# Antibody contacts on a HicB-like antitoxin

A tyrosine on one of the target's strands marked this site, with light-chain side chains gathered around its ring in the starting antibody Fv. The target was a bacterial protein containing a HicB-like antitoxin domain. All structures and binding effects described here were computed, and none was measured at the bench.

Target sequence: MNYLVIIEKVGKDYSAYLPDVPGCLAKGRTKEETLKNIKLSFNVHVQVLEEDGIQLPKPKTEAKYISV

Starting Fv: VH: QVQLVQSGAEVKKPGASVKVSCKASGYTFTSYAIQWVRQAPGQGLEWMGEINLINLFIEYTENFKDRVTMTRDTSTSTVYMELSSLRSEDTAVYYCARGIPFGGSKQQTGVWGQGTLVTVSS VL: DIQMTQSPSSLSASVGDRVTITCGASENIRNFLNWYQQKPGKAPKLLIYGATKLVDGVPSRFSGSGSGTDFTLTISSLQPEDFATYYCQNIWGLYYTFGQGTKVEIK

Co-folded model of the target and the binder:
Amino acid sequence: MNYLVIIEKVGKDYSAYLPDVPGCLAKGRTKEETLKNIKLSFNVHVQVLEEDGIQLPKPKTEAKYISV
Amino acid sequence: QVQLVQSGAEVKKPGASVKVSCKASGYTFTSYAIQWVRQAPGQGLEWMGEINLINLFIEYTENFKDRVTMTRDTSTSTVYMELSSLRSEDTAVYYCARGIPFGGSKQQTGVWGQGTLVTVSS
Amino acid sequence: DIQMTQSPSSLSASVGDRVTITCGASENIRNFLNWYQQKPGKAPKLLIYGATKLVDGVPSRFSGSGSGTDFTLTISSLQPEDFATYYCQNIWGLYYTFGQGTKVEIK
Repeated sequence: MNYLVIIEKVGKDYSAYLPDVPGCLAKGRTKEETLKNIKLSFNVHVQVLEEDGIQLPKPKTEAKYISV
Repeated sequence: QVQLVQSGAEVKKPGASVKVSCKASGYTFTSYAIQWVRQAPGQGLEWMGEINLINLFIEYTENFKDRVTMTRDTSTSTVYMELSSLRSEDTAVYYCARGIPFGGSKQQTGVWGQGTLVTVSS
Repeated sequence: DIQMTQSPSSLSASVGDRVTITCGASENIRNFLNWYQQKPGKAPKLLIYGATKLVDGVPSRFSGSGSGTDFTLTISSLQPEDFATYYCQNIWGLYYTFGQGTKVEIK
């Protein structure tokens, strides 16, 4: 199962989130660290949803580049 | 019952240090983060920093990074915040709060300690 | 740092009034914003997370709206127990900055 990750630079650091998993966020000093952290954040998010009895949303978001 | 219980009020002189404890219960301590927030009398909330209990990464705001130390004792499910070189303007209530590791917006971040008054006076 | 600006700083209202508090972020924080209620001598209480999501047990007269840089907390019919100070908090940036607070007082 694959979720889209959006990574953005915030100052000298990075923040990332999953559009299809509301509230799932991670931060890091590099893009590589941030991608590692978003996977760990996802696992925490799943654990929290299970504690609340809430089902994990399915992936539905895609990203495309367009030429301008 | 998910709970954060903090150590009692402290009176300190300028130049001293204070160490506030925050004991967690009712949840898996090492699966979350603990944030620290202070509030001077009559003032707003000021976020100080966070310890991530999964990877033990600590973030301090620029204003505090040279004076604040956060530590934890997993055996007692307790986080400590130590503020050194105290000034009168450090007089505040210090709160711990449960956070989501790596960030995120979830209702699980709604767990706060009762607050610890630290008074710094000559 | 992301700066959070609340408006107004204080307001007076009557029981039954609709109250609106705004919070502006200095940059786009998506929906990564919390709203808190704080009564004197008490820890803050989380009302809204993810800009719009009501915490279980919080009365439905509270609602949050907005995304990006402009956010609103609304109390549809003010009750006596709603007299408190309200804070927004950014959780997108490296530091989880709070707005300066909005004090809601009874007229």

Numbering runs sequentially along each chain and follows no antibody convention. Initially, the light chain covered the target's strands around Tyr17, Glu8 and Lys27, while heavy-chain CDR-H3 reached the loop at Gly23 and the helical surface from Asn37 to Asp52. Each step started from the best design so far.

## Heavy-chain loops at the target's loop and helix

Step 1 made heavy-chain S105A in CDR-H3, and with it in place the binder was predicted to match the starting design. Both Ser105 and Ala105 formed a backbone-to-backbone hydrogen bond with target Gly23. That bond needs no side-chain hydroxyl, which probably explains the tolerance. The replacement was not kept.

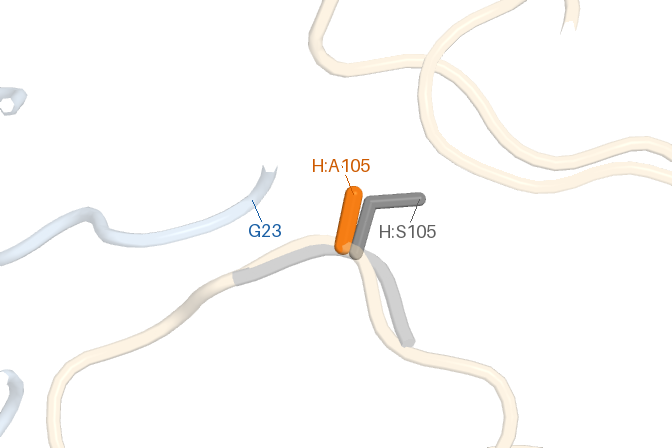
Heavy-chain S105A beside target Gly23, with the old side chain gray, the new one orange and the target blue. The close-ups each come from a single predicted structure, whose polar contacts are dashed; the text follows the consensus of the predictions, so the two can differ.

Step 2 combined heavy-chain G104P and K106R in CDR-H3, and predicted binding was essentially unchanged. Gly104 had grazed target Gly23 and Leu25, whereas proline rested on His45. Lys106 had hydrogen-bonded to target Gly23 and His45 and lain against His45 and Val48; arginine instead formed a salt bridge with Asp52. The pose shifted, and heavy-chain Gln108 lost its own bond to Asp52. Gains and losses may have cancelled, and neither replacement was retained.

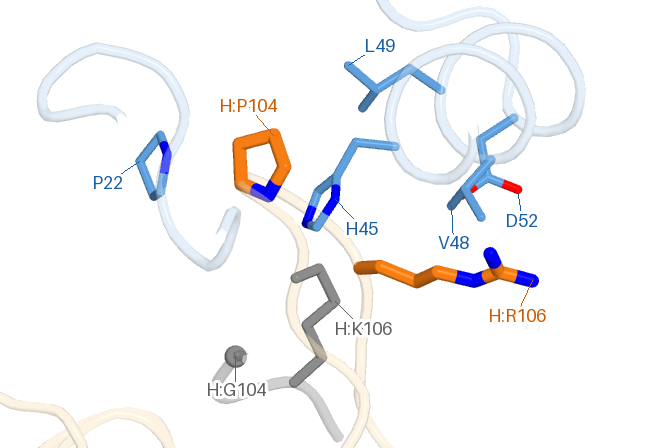
Heavy-chain G104P and K106R near target Pro22, His45, Val48, Leu49 and Asp52, with the old binder overlaid on the new pose.

Step 3 introduced heavy-chain F57Q in CDR-H2, and the computed verdict was stabilizing for binding. Phe57 had only brushed target Arg29, while glutamine hydrogen-bonded to Glu33. Light-chain Arg30 also gained a hydrogen bond to target Tyr17. An amide that can donate to a carboxylate plausibly suited this charged patch better than an underused ring. This became the best design so far.

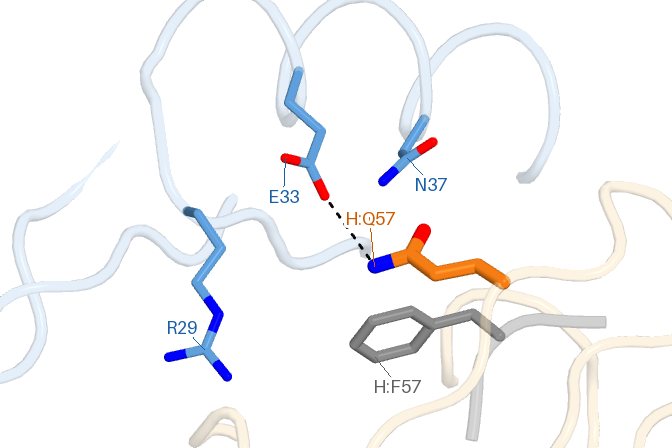
Heavy-chain F57Q with target Arg29, Glu33 and Asn37.

With heavy-chain F102N in CDR-H3, step 4 was expected to rank below the best design so far. Phe102 had nestled against target Ala26, Asn37, Leu40 and Ser41, but asparagine met only Leu25. Contacts appeared elsewhere along the helix, yet heavy-chain Ser105 lost its bond to target Gly23, and heavy-chain Lys106 let go of His45. A small polar group apparently could not replace the ring's surface, so phenylalanine stayed.

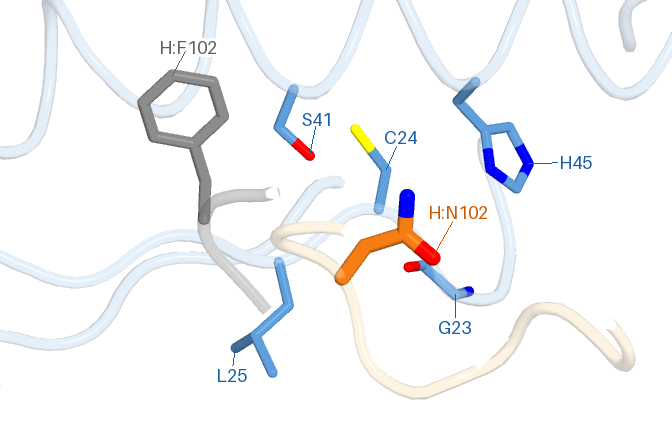
Heavy-chain F102N near target Gly23, Cys24, Leu25, Ser41 and His45, with the old binder overlaid on the new pose.

## Light-chain loops over the strands

Step 5 made light-chain R30H in CDR-L1, and with it in place the binder was predicted to outbind the best design so far by a wide margin. Arg30 had formed a salt bridge with target Glu8 and a hydrogen bond with Tyr17, against which it also lay. Histidine hydrogen-bonded to Glu8 and pressed against both residues. Light-chain Trp92 gained contact with target Ala16, although heavy-chain Lys106 lost its bond to His45. The compact ring's fit may have mattered more than the charge pair. The replacement was carried forward.

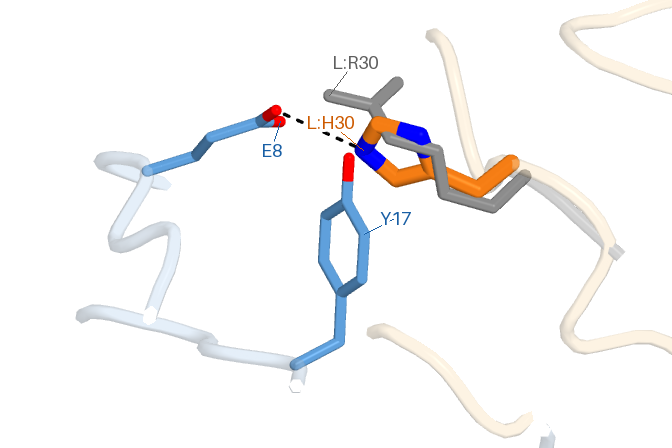
Light-chain R30H with target Glu8 and Tyr17.

Step 6 tried light-chain G93P in CDR-L3, and predicted binding weakened sharply. Glycine had skimmed target Val10, Ser15 and Lys27. Proline settled on Val10, but light-chain Ile2 lost that same residue, light-chain His30 stopped packing against target Glu8, and the salt bridge from heavy-chain Glu59 to target Arg29 broke. Proline restricts the backbone and may have forced an unsuitable loop shape. Glycine was retained.

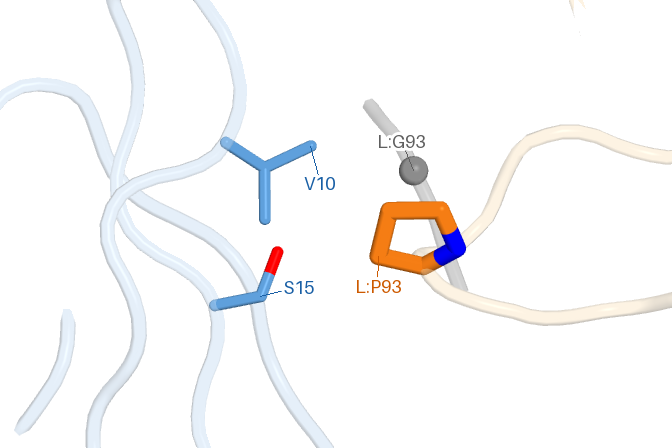
Light-chain G93P with target Val10 and Ser15.

## The margins of CDR-H3 and CDR-L3

Step 7 introduced heavy-chain Q108M, and the computed verdict was neutral for binding. Although Gln108 had touched target Val48 and Asp52 in the starting design, it had no persistent contact by this stage. Methionine found none either and was dropped.

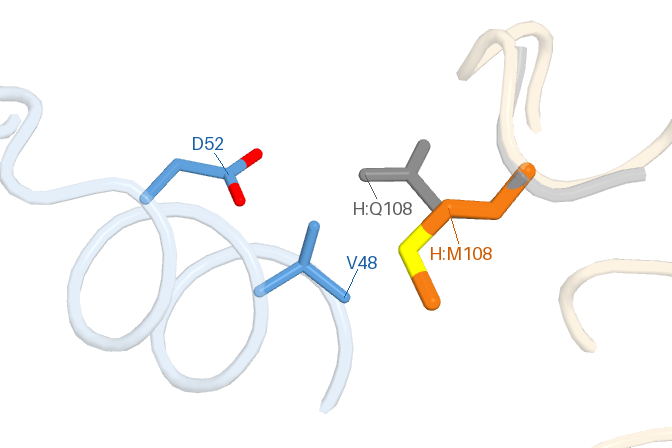
Heavy-chain Q108M with target Val48 and Asp52.

With heavy-chain Q108V and light-chain L94K, step 8 was expected to rank below the best design so far. Valine, like glutamine, held no lasting contact. Leu94 had lightly touched target Asp13, Lys27 and Arg29, and lysine formed a salt bridge with Asp13. However, heavy-chain Glu59 lost its bridge to target Arg29, and light-chain Ile2 left Val10. Those losses may have outweighed the new pairing, though neither replacement could be blamed alone. Both were discarded.

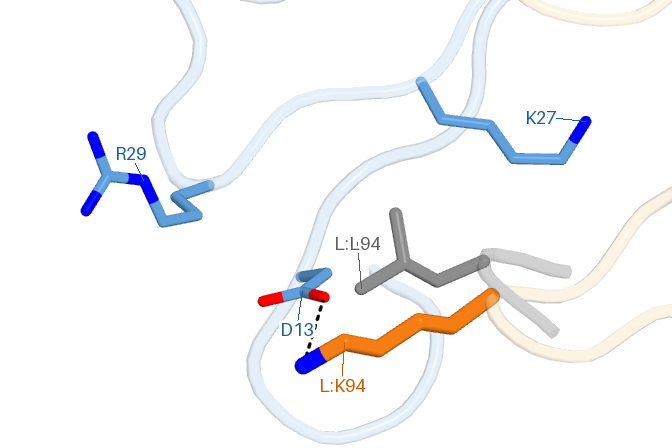
Light-chain L94K with target Asp13, Lys27 and Arg29.

Step 9 made heavy-chain G103V, and with it in place the binder was predicted to match the best design so far. Glycine's glancing contacts with target Leu25 and Lys27 gave way to an equally faint one with His45. Target Lys27 gained a salt bridge to heavy-chain Glu50 and switched its hydrogen bond from the backbone of light-chain Ile91 to that of Leu94. The reshuffle brought no evident benefit, and glycine stayed.

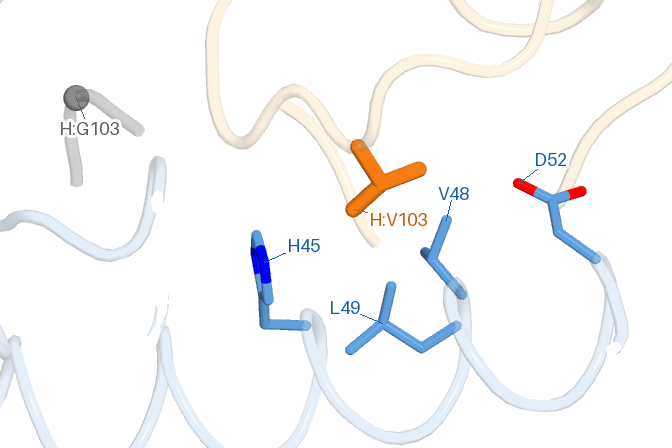
Heavy-chain G103V near target His45, Val48, Leu49 and Asp52, with the old binder overlaid on the new pose.

## The helix face and the aromatic contacts

Step 10 combined heavy-chain S31R in CDR-H1 with P101F in CDR-H3, and predicted binding improved. Ser31 had lacked a stable partner, whereas arginine lay along target Val44, hydrogen-bonded to Gln47 and formed a salt bridge with Glu51. Pro101 had scarcely reached target Val44, while phenylalanine covered His45, Val48 and Leu49. Both seemed suited to a hydrophobic helix face with a polar rim, but their contributions were not separated. Both were kept.

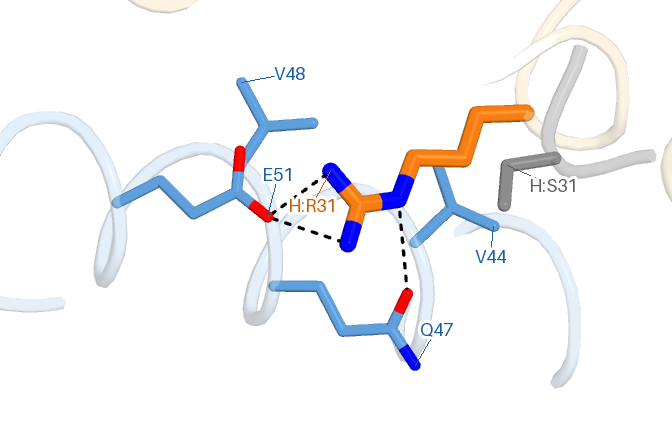
Heavy-chain S31R with target Val44, Gln47, Val48 and Glu51.

Step 11 introduced light-chain W92Y in CDR-L3, and the computed verdict was neutral. Tyrosine preserved tryptophan's packing against target Val10, Ser15 and Tyr17 and its backbone bond to Ser15. It gave up Ala16 and traded packing on Glu8 for a hydrogen bond. Either aromatic ring seemed able to cover these strands, and tryptophan remained.

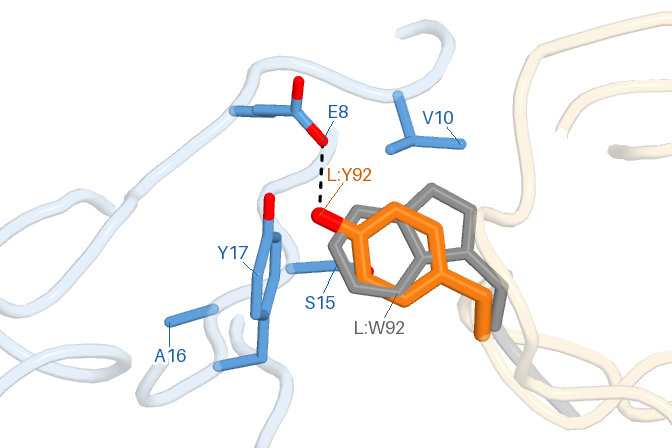
Light-chain W92Y with target Glu8, Val10, Ser15, Ala16 and Tyr17.

With heavy-chain F102W, step 12 was expected to rank above the best design so far. Phe102 had by then moved onto target Pro22 and Gly23, and tryptophan kept those partners. Target Lys27 exchanged its links to heavy-chain Glu50 and light-chain Leu94 for bonds to the backbones of light-chain Ile91 and Gly93. The broader ring may have covered the loop better, though the contacts alone did not explain the gain. Tryptophan was adopted.

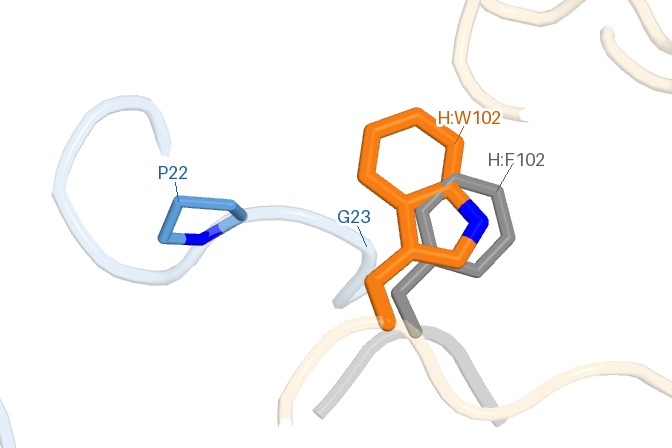
Heavy-chain F102W with target Pro22 and Gly23.

Step 13 paired heavy-chain W102F with light-chain Y96R in CDR-L3, and predicted binding weakened. Phenylalanine still rested on target Pro22 and Gly23. Tyr96 had packed against and hydrogen-bonded to target Lys27, whereas arginine placed a positive charge beside that lysine. Repulsion was plausible, but undoing the previous step could itself account for a decline. Neither replacement was kept.

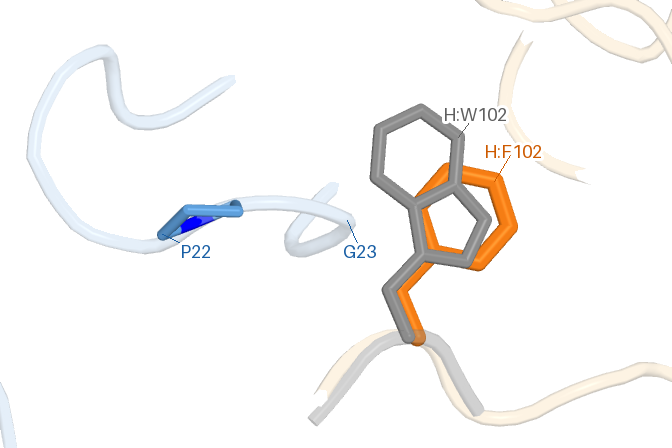
Heavy-chain W102F with target Pro22 and Gly23.

Step 14 introduced heavy-chain F101T and W102Q, and the computed verdict was destabilizing for binding. Threonine abandoned target His45, Val48 and Leu49 and merely grazed Gly23. Glutamine swapped the packing against Pro22 and Gly23 for faint contact with Gly23 and Ser41. Lost aromatic surface was the likely cause, with each position's share unknown. Both rings stayed.

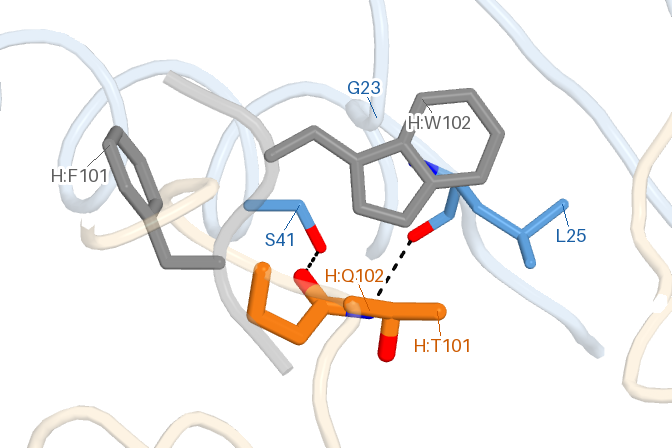
Heavy-chain F101T and W102Q near target Gly23, Leu25 and Ser41, with the old binder overlaid on the new pose.

With light-chain Y95H in CDR-L3, step 15 was expected to rank alongside the best design so far. Neither side chain engaged the target consistently, which probably explains the indifference. Tyrosine was left in place.

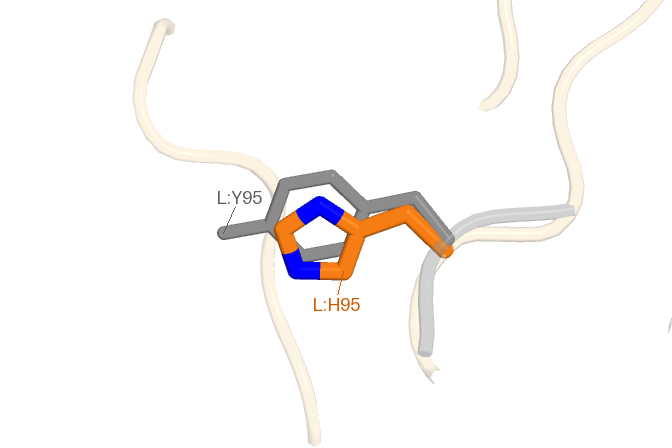
Light-chain Y95H, with no target residue near enough to draw.

## The interface as a whole

The best design overall came from step 12 and carried heavy-chain S31R, F57Q, P101F and F102W with light-chain R30H. It was predicted to bind far better than the start, with a confidently modelled interface.

Final Fv: VH: QVQLVQSGAEVKKPGASVKVSCKASGYTFTRYAIQWVRQAPGQGLEWMGEINLINLQIEYTENFKDRVTMTRDTSTSTVYMELSSLRSEDTAVYYCARGIFWGGSKQQTGVWGQGTLVTVSS VL: DIQMTQSPSSLSASVGDRVTITCGASENIHNFLNWYQQKPGKAPKLLIYGATKLVDGVPSRFSGSGSGTDFTLTISSLQPEDFATYYCQNIWGLYYTFGQGTKVEIK

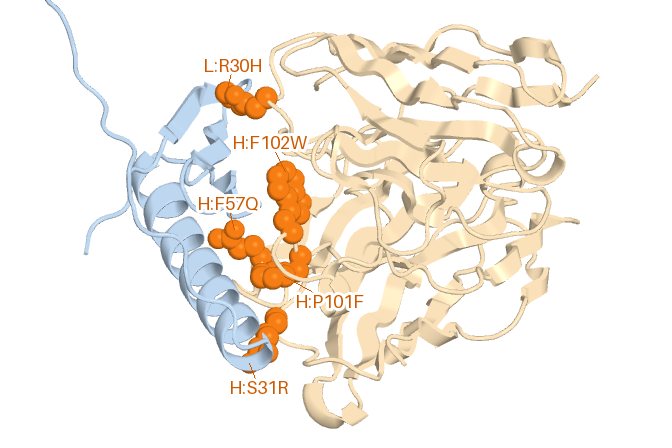
The final complex, with the target pale blue, the binder pale orange and side chains that differ from the start as orange spheres.

On the strands, the predictions favored histidine at light-chain 30 against target Glu8 and Tyr17, and tryptophan or tyrosine at light-chain 92. Target Lys27 was held by uncharged partners, light-chain Tyr96 and the CDR-L3 backbone. In the heavy chain, they favored large aromatics at 101 and 102, covering the target's Val48 patch and Pro22–Gly23 loop, and glutamine at 57 facing Glu33 and Asn37. Heavy-chain Arg31, tested only together with Phe101, reached target Glu51.

Single replacements at heavy-chain 103, 105 and 108 and light-chain 95 offered no predicted gain. The predictions argued against proline at light-chain 93 and smaller polar residues in place of the CDR-H3 aromatics. Less certainly, they disfavored positive charge at light-chain 94 or 96, near target Lys27.